Side-chain edits in a minibinder against a Paraburkholderia chemotaxis protein

The target is a chemotaxis protein from Paraburkholderia, or possibly one domain of it. Its site is a mostly helical surface, which a 70-residue binder meets with two helices and their connecting loop.

Target sequence: MTNQITLEALQSLTHDQIARRLVLLSRVNETAMENAERFSDEAAKIAALARAIRRSGVSLVDRVAMLETIEQLATHAESEAALDRNCIEYFCDCTPDQWDYLEHQLNSTSDTLTTH

Starting binder: SLREEIATIRELIRMIRENMVKFQRAIDKVANQGNPDEEKLGYAHQIYAWLEDLLAYLQAELAEKEAEAA

Backbone model:
């Protein structure tokens, strides 16, 4: 396993900097848990639509509408996963000067979900 | 003071252990998804490894400070 933070980097951190990183990591974890729950919910909706499309008696128009809804759900889930990955990846590479940017990224993820 | 430094290090160690528990739970949840996001799991494991290294570093610092206070 490659560790991007070396002992030298650890020795350069003050106790206050360590505490702030641990608070940010807690927020990263909360976001990851919220996203995991949302993915589970979206997957359940997609599965239900797919089962509905397979039932007899569903018109072509309705099947097309259900497929479009599946595509929209999958596209949204993909976008959220990419944003979540970028926040986690950025944290691993983040310098102390970039902590405000990471916090902004985490807040923007929450704001995006609220506006949707 | 030495007493205040020891208390600070102990609090940081508590916060690290709390984060390790929380991150392990998140890793387990993502890994149990029907189609787990392998890139996300990789980054989460890197964060967990960082927490392990930080814990070992602070535990060594605590031992030094406690010996100094004895």
């Amino acid at each position: 396993m490659t560790n991007q933070i070396t002992l030298e980097a650890l020795q350069s951190l003050t106790h206050d900097q360590i505490a702030r990183r641990l608070v940010l990591l807690s927020r990263v974890n909360e976001t990851a848990m919220e996203n995991a729950e949302r993915f589970s919910d979206e997957a359940a909706k997609i599965a239900a639509l797919a089962r509905a499309i397979r039932r007899s008696g569903v018109s072509l128009v309705d099947r097309v509408a259900m497929l479009e809804t599946i595509e929209q759900l999958a596209t949204h889930a993909e976008s959220e996963a990419a944003l979540d990955r970028n926040c986690i990846e950025y944290f691993c590479d983040c310098t102390p000067d970039q902590w405000d940017y990471l916090e902004h990224q985490l807040n923007s993820t929450s704001d995006t979900l609220t506006t949707h | 003071s030495l007493r205040e430094e020891i208390a600070t290090i102990r609090e940081l160690i508590r916060m690290i252990r709390e984060n390790m528990v929380k991150f392990q739970r998140a890793i387990d949840k993502v890994a149990n998804q029907g189609n787990p996001d392998e890139e996300k799991l990789g980054y989460a494991h890197q964060i967990y490894a960082w927490l392990e290294d930080l814990l070992a570093y602070l535990q060594a610092e605590l031992a030094e400070k406690e010996a100094e206070a004895a």

The site has a nonpolar stretch around target Ile18, Leu22 and Leu25, with His15 to one side and Asn29 and Met33 to the other. Target Asp84, Arg85 and Glu89 form a charged patch. All structures and outcomes here are computed predictions, plausible but untested by experiment.

Round 1 edits the starting binder. With I16T and A26L, it is predicted to bind the target more avidly. Binder Ala26 reached only target Met33, whereas leucine also covers Ala32. Binder Thr16 largely lets go of target Leu22, so the leucine seems the likelier contributor, though neither edit is tested alone. Both carry forward.

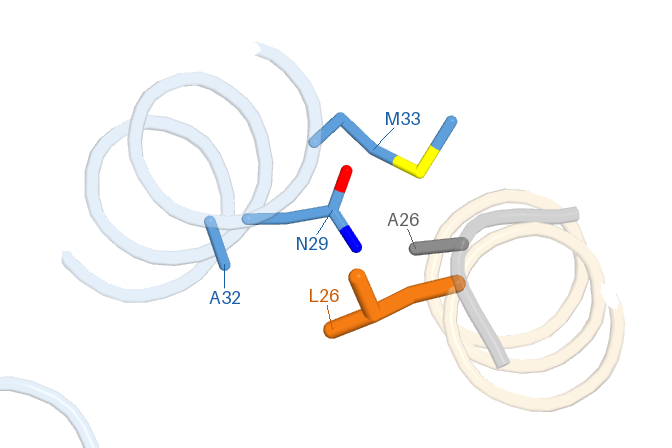
A26L beside target Asn29, Ala32 and Met33, with the old side chain gray, the new one orange and target residues blue. Throughout, dashed lines are the polar contacts of just the one model drawn; some don't hold up in repeat predictions, and the text doesn't count them.

The short version for L26K and L51F in round 2: much worse predicted binding than the best design so far. Binder Lys26 only grazes the target, giving up the packing on Ala32 and Met33, while binder Phe51 still meets target Leu25. Putting a charge against a nonpolar patch is a plausible cause. Neither edit stays.

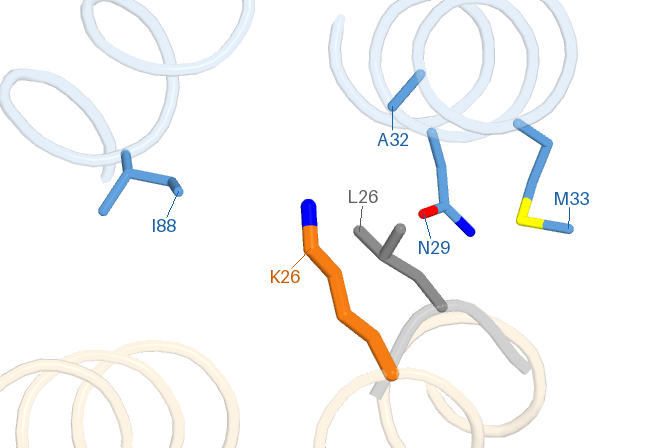
L26K near target Asn29, Ala32, Met33 and Ile88.

In round 3, the effect of L12R, L26W and E61H is predicted to be strongly detrimental. The variant has no reliable bound arrangement, so its contacts are unknown. Binder Leu12 had nestled against target His15, Ile18 and Ala19, where a long, charged arginine may fit badly, but the other edits could share the blame. All are dropped.

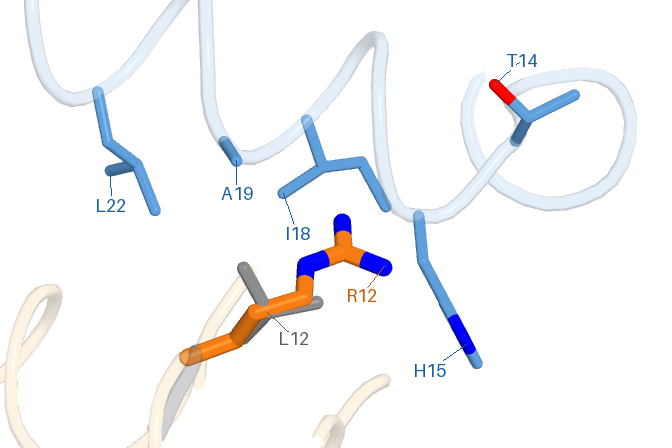
L12R overlaid on the earlier design's pose, with target His15, Ile18 and Ala19.

Bottom line on T8Y, L12I and N19K in round 4: much poorer predicted binding, and nothing is kept. Again the binder cannot be placed reliably. Its Thr8 and Leu12 had both leaned on target His15, and its Asn19 had hydrogen-bonded to the backbone of target Leu22 and Ser26. Added bulk, altered branching or the new charge could each upset that fit.

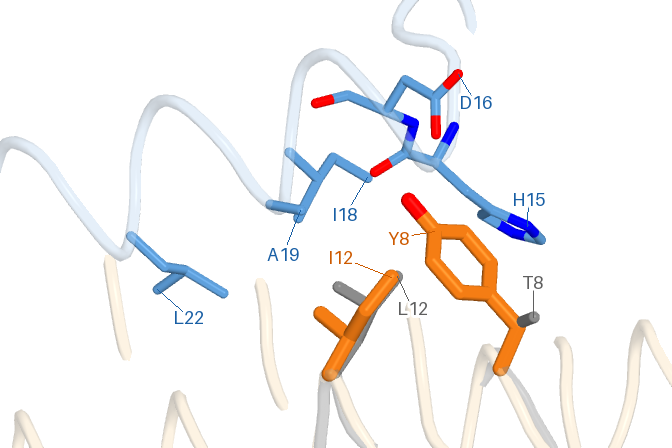
L12I and T8Y overlaid on the earlier design's pose, with target His15, Ile18 and Ala19.

With N19S and E61Y in round 5, the binder is expected to bind much as before. Binder Ser19 loses asparagine's hydrogen bonds to the target backbone, and binder Tyr61 rests on target His15 without glutamate's hydrogen bond. Those bonds therefore look dispensable here. The round 1 design remains the best so far.

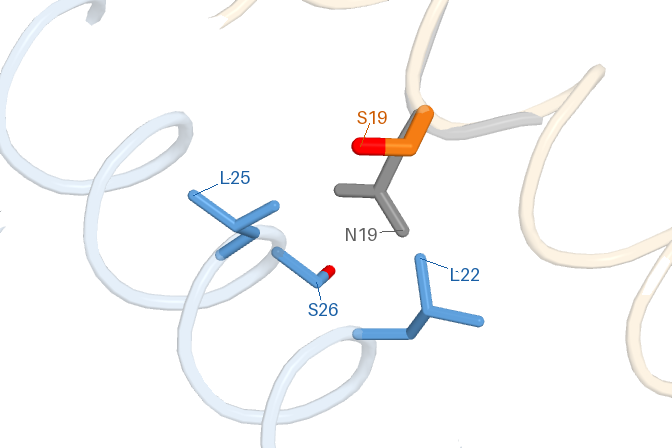
N19S beside target Leu22, Leu25 and Ser26.

The short version for L26Y and D37N in round 6: no predicted change, and neither is adopted. Binder Tyr26 keeps target Ala32 and Met33 and adds Ile88, so a ring can fit here. Meanwhile, binder positions 37 and 39 both lose their salt bridges to target Arg85. Either these changes matter little or they cancel.

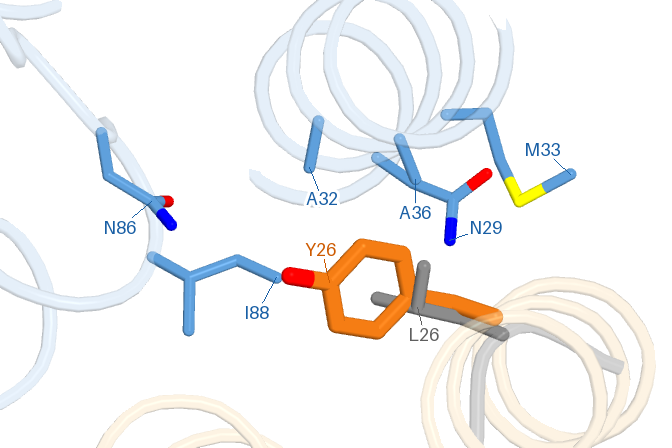
L26Y among target Ala32, Met33 and Ile88.

In round 7, the modelled effect of M15W, F23T and Q33I is favorable. Binder Met15 touched target Leu22, and tryptophan adds Ala19 and Val23. Binder Thr23 trades phenylalanine's packing on target Leu25 and Asn29 for a hydrogen bond to Asn29, whose amide suits a hydroxyl partner. In the loop, binder Ile33 lies against target Phe39, replacing a hydrogen bond to the Ala36 backbone. The credit cannot be divided, and all three carry forward.

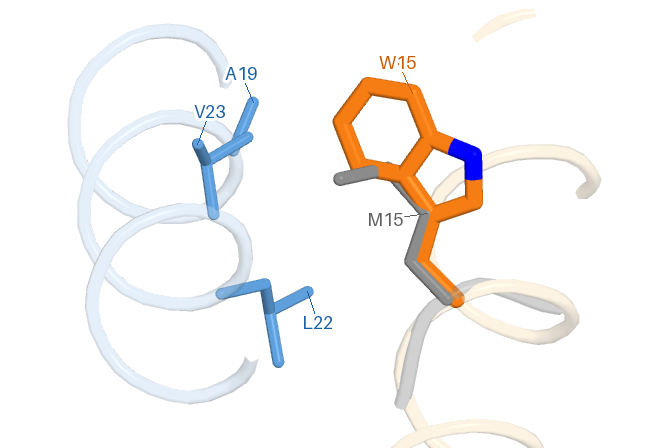
M15W beside target Ala19, Leu22 and Val23.

Bottom line on K22R and L51Y in round 8: poorer predicted binding, so both are discarded. Binder Lys22 had a hydrogen bond to target Ser26 and a salt bridge to Glu30, whereas Arg22 makes only a backbone hydrogen bond to target Asn29. Binder Tyr51 reaches target Leu22 as well as Leu25, but binder Asn19 loses contacts nearby, which may indicate crowding.

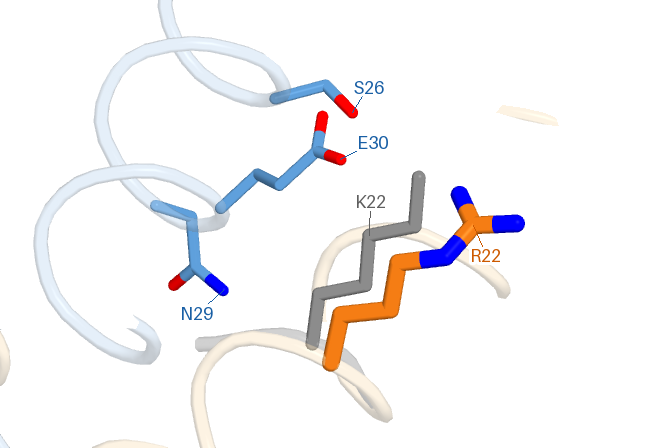
K22R near target Ser26, Asn29 and Glu30.

With T16W, I33V and I47R in round 9, the binder is predicted to bind far less avidly. No dependable complex emerges. Binder Ile47 had sat among target Leu25, Phe91 and Cys92, and burying arginine there would probably be costly, although the bulky binder Trp16 is also suspect. The round 7 design stands.

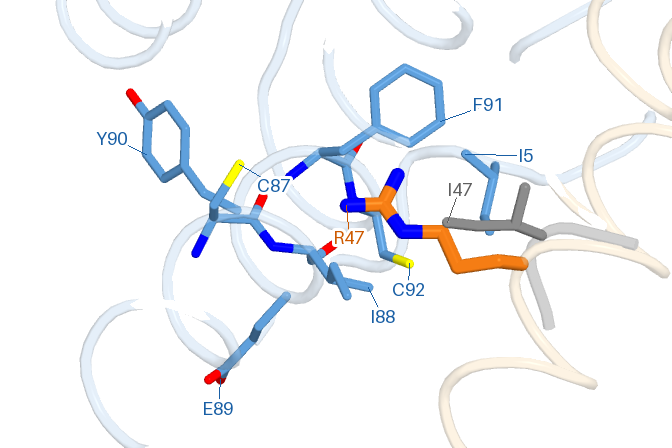
I47R overlaid on the earlier design's pose, with target Ile88, Phe91 and Cys92.

The short version for W15M and Y43D in round 10: no expected change. Binder Met15 gives up target Val23 but holds Ala19 and Leu22. Binder Asp43 loses tyrosine's hydrogen bond to target Glu89 while still touching Ile88 and Cys92. Neither aromatic side chain appears essential, but the variant is not carried forward.

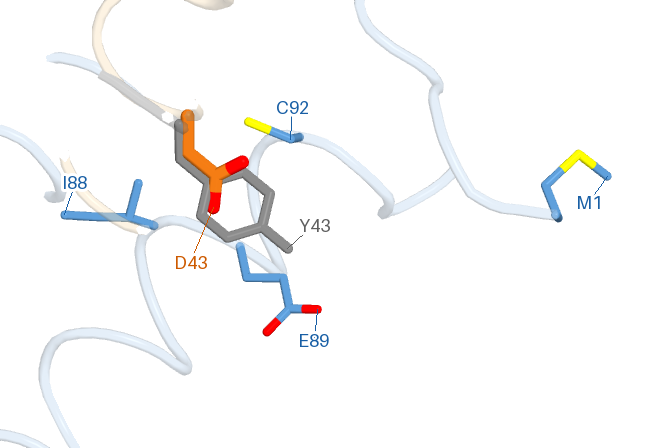
Y43D beside target Ile88, Glu89 and Cys92.

In round 11, the computed effect of T23Q, K40M and Y43T is neutral, and none is retained. Binder Gln23 preserves the hydrogen bond to target Asn29. Binder Met40 loses the salt bridge to target Asp84, and binder Thr43 the hydrogen bond to target Glu89, yet both still touch target Ile88. That packing may be enough here.

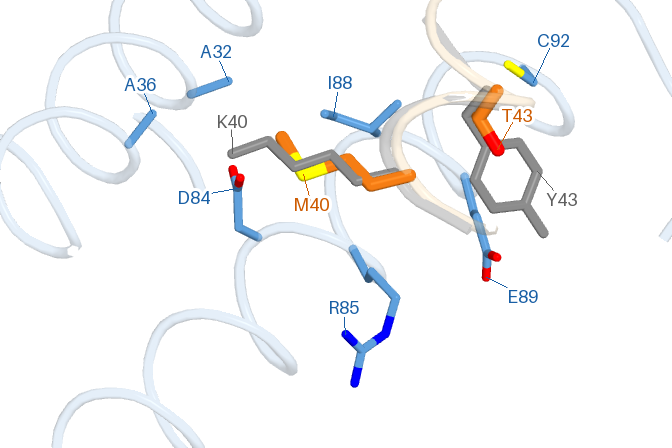
Y43T and K40M near target Asp84, Ile88 and Glu89.

Bottom line on L26W and W50E in round 12: poorer expected binding. Binder Trp26 keeps target Ala32 but exchanges Met33 for Ile88. Binder Glu50 forms a salt bridge with target Arg21 and keeps Ile5, but loses Thr6 and Phe91. The new charge pair apparently cannot repay the lost packing, and both edits are dropped.

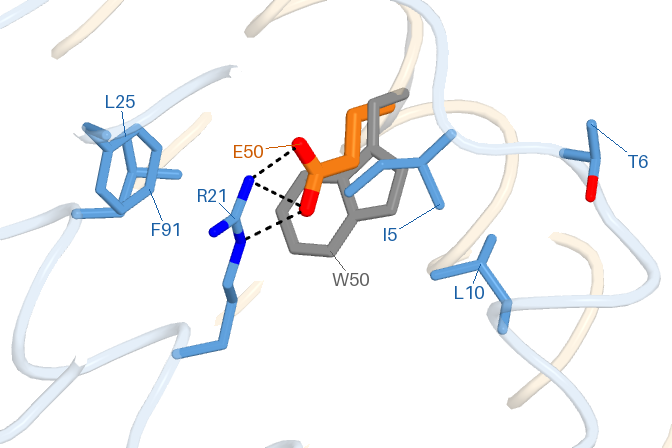
W50E among target Ile5, Thr6, Arg21 and Phe91.

With D37W, Q46F and E61L in round 13, the binder is predicted to bind less avidly. Binder Trp37 swaps the salt bridge to target Arg85 for broad contact that includes Asn35, Ala36 and Phe39. Binder Phe46 settles on target Cys92, while binder Leu61 nearly leaves target His15 and binder Trp50 loses target Ile5. These mixed changes point to no single cause, and nothing is kept.

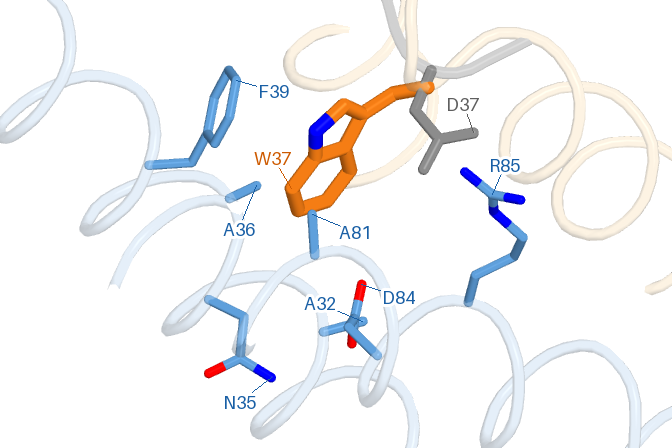
D37W near target Asn35, Ala36, Phe39 and Arg85.

The short version for W15M and D53A in round 14: better predicted binding. Binder Asp53 only brushed target Leu10, whereas alanine sits against Ile5, and binder Trp50 and Tyr57 gain target Gln4 and Leu7, respectively. Binder Met15 again gives up target Val23. Since W15M was part of a neutral pair earlier, removing a charge beside nonpolar residues is the likelier benefit. Both edits carry forward.

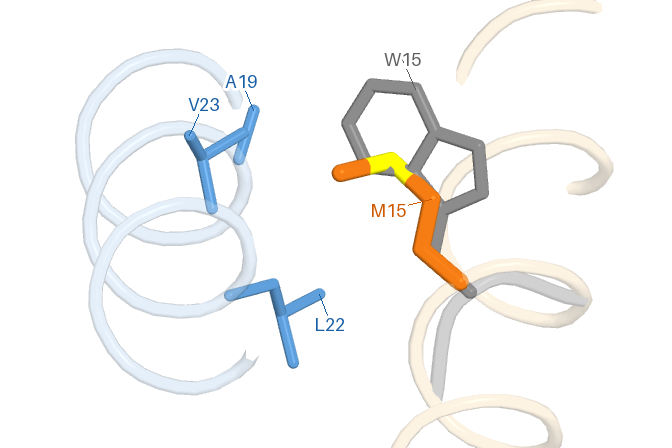
W15M beside target Ala19, Leu22 and Val23.

In round 15, the predicted effect of T23H and R25W is strongly detrimental, and neither stays. Binder His23 hydrogen-bonds to the backbone of target Leu25 and merely rests against Asn29, threonine's former bonding partner. Binder Arg25 had skimmed target Met33, and tryptophan finds no lasting contact. Losing the Asn29 bond may matter, but binder Phe23 lacked it too, so the contacts do not fully explain so large a drop.

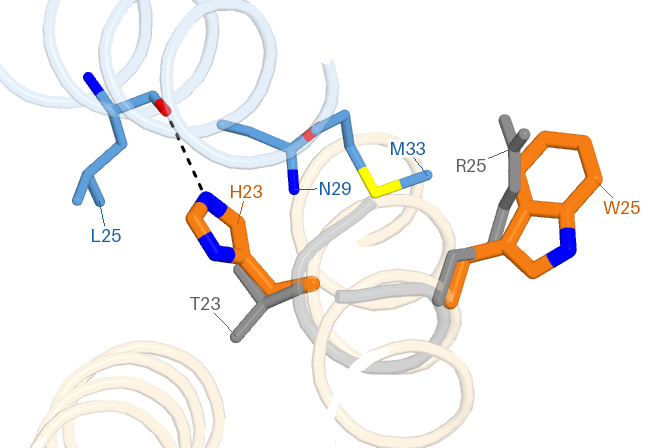
T23H and R25W with target Leu25, Asn29 and Met33.

Bottom line on K40H and A49I in round 16: poorer predicted binding, so both are set aside. Binder His40 keeps target Ile88 but loses lysine's bonds to Asp84 and the Ala32 backbone, although methionine managed without the salt bridge earlier. Binder Ala49 grazed target Ile5, while isoleucine makes no stable contact. The recently gained contacts with target Gln4, Ile5 and Leu7 also vanish, suggesting that the extra bulk disturbs this corner.

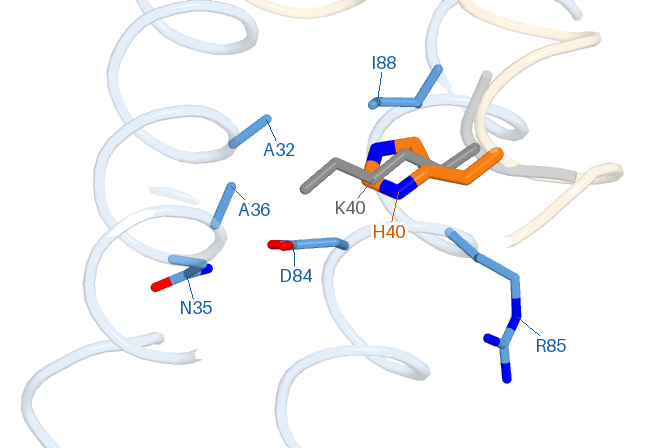
K40H near target Ala32, Asp84 and Ile88.

The best design overall comes from round 14 and is predicted to bind far better than the start, with a confidently modelled interface. It carries I16T, F23T, A26L, Q33I and D53A, with position 15 back to methionine.

Final binder: SLREEIATIRELIRMTRENMVKTQRLIDKVANIGNPDEEKLGYAHQIYAWLEALLAYLQAELAEKEAEAA

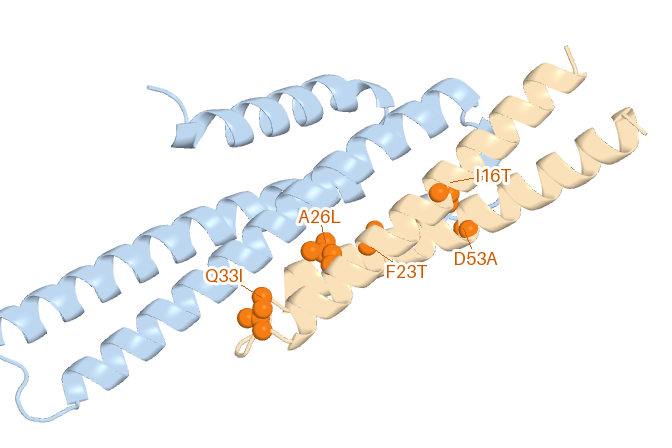
The whole final complex, with the target pale blue, the binder pale orange and side chains that differ from the start as orange spheres.

For this target, the predictions favor a well-fitted nonpolar face. On the binder's first helix, that means Leu12 and Met15 over target Ile18, Ala19 and Leu22, and leucine at 26 against target Ala32 and Met33, with tyrosine apparently tolerated there. On the second, binder Ile47, Leu51 and Leu54 continue the face, while Trp50, a small Ala53 and Tyr57 cover the target's N-terminal region.

Among polar contacts, the predictions favor threonine or glutamine at binder position 23 to hydrogen-bond with target Asn29, and lysine at binder position 22 beside target Ser26. The bonds to target Asp84, Arg85 and Glu89 look more negotiable. What to avoid is less certain because the edits came in groups, but the predictions lean against charges at binder positions 12, 26, 47 and 50, aromatic rings at 51, tryptophan at 26, histidine at 23 and extra bulk at 49.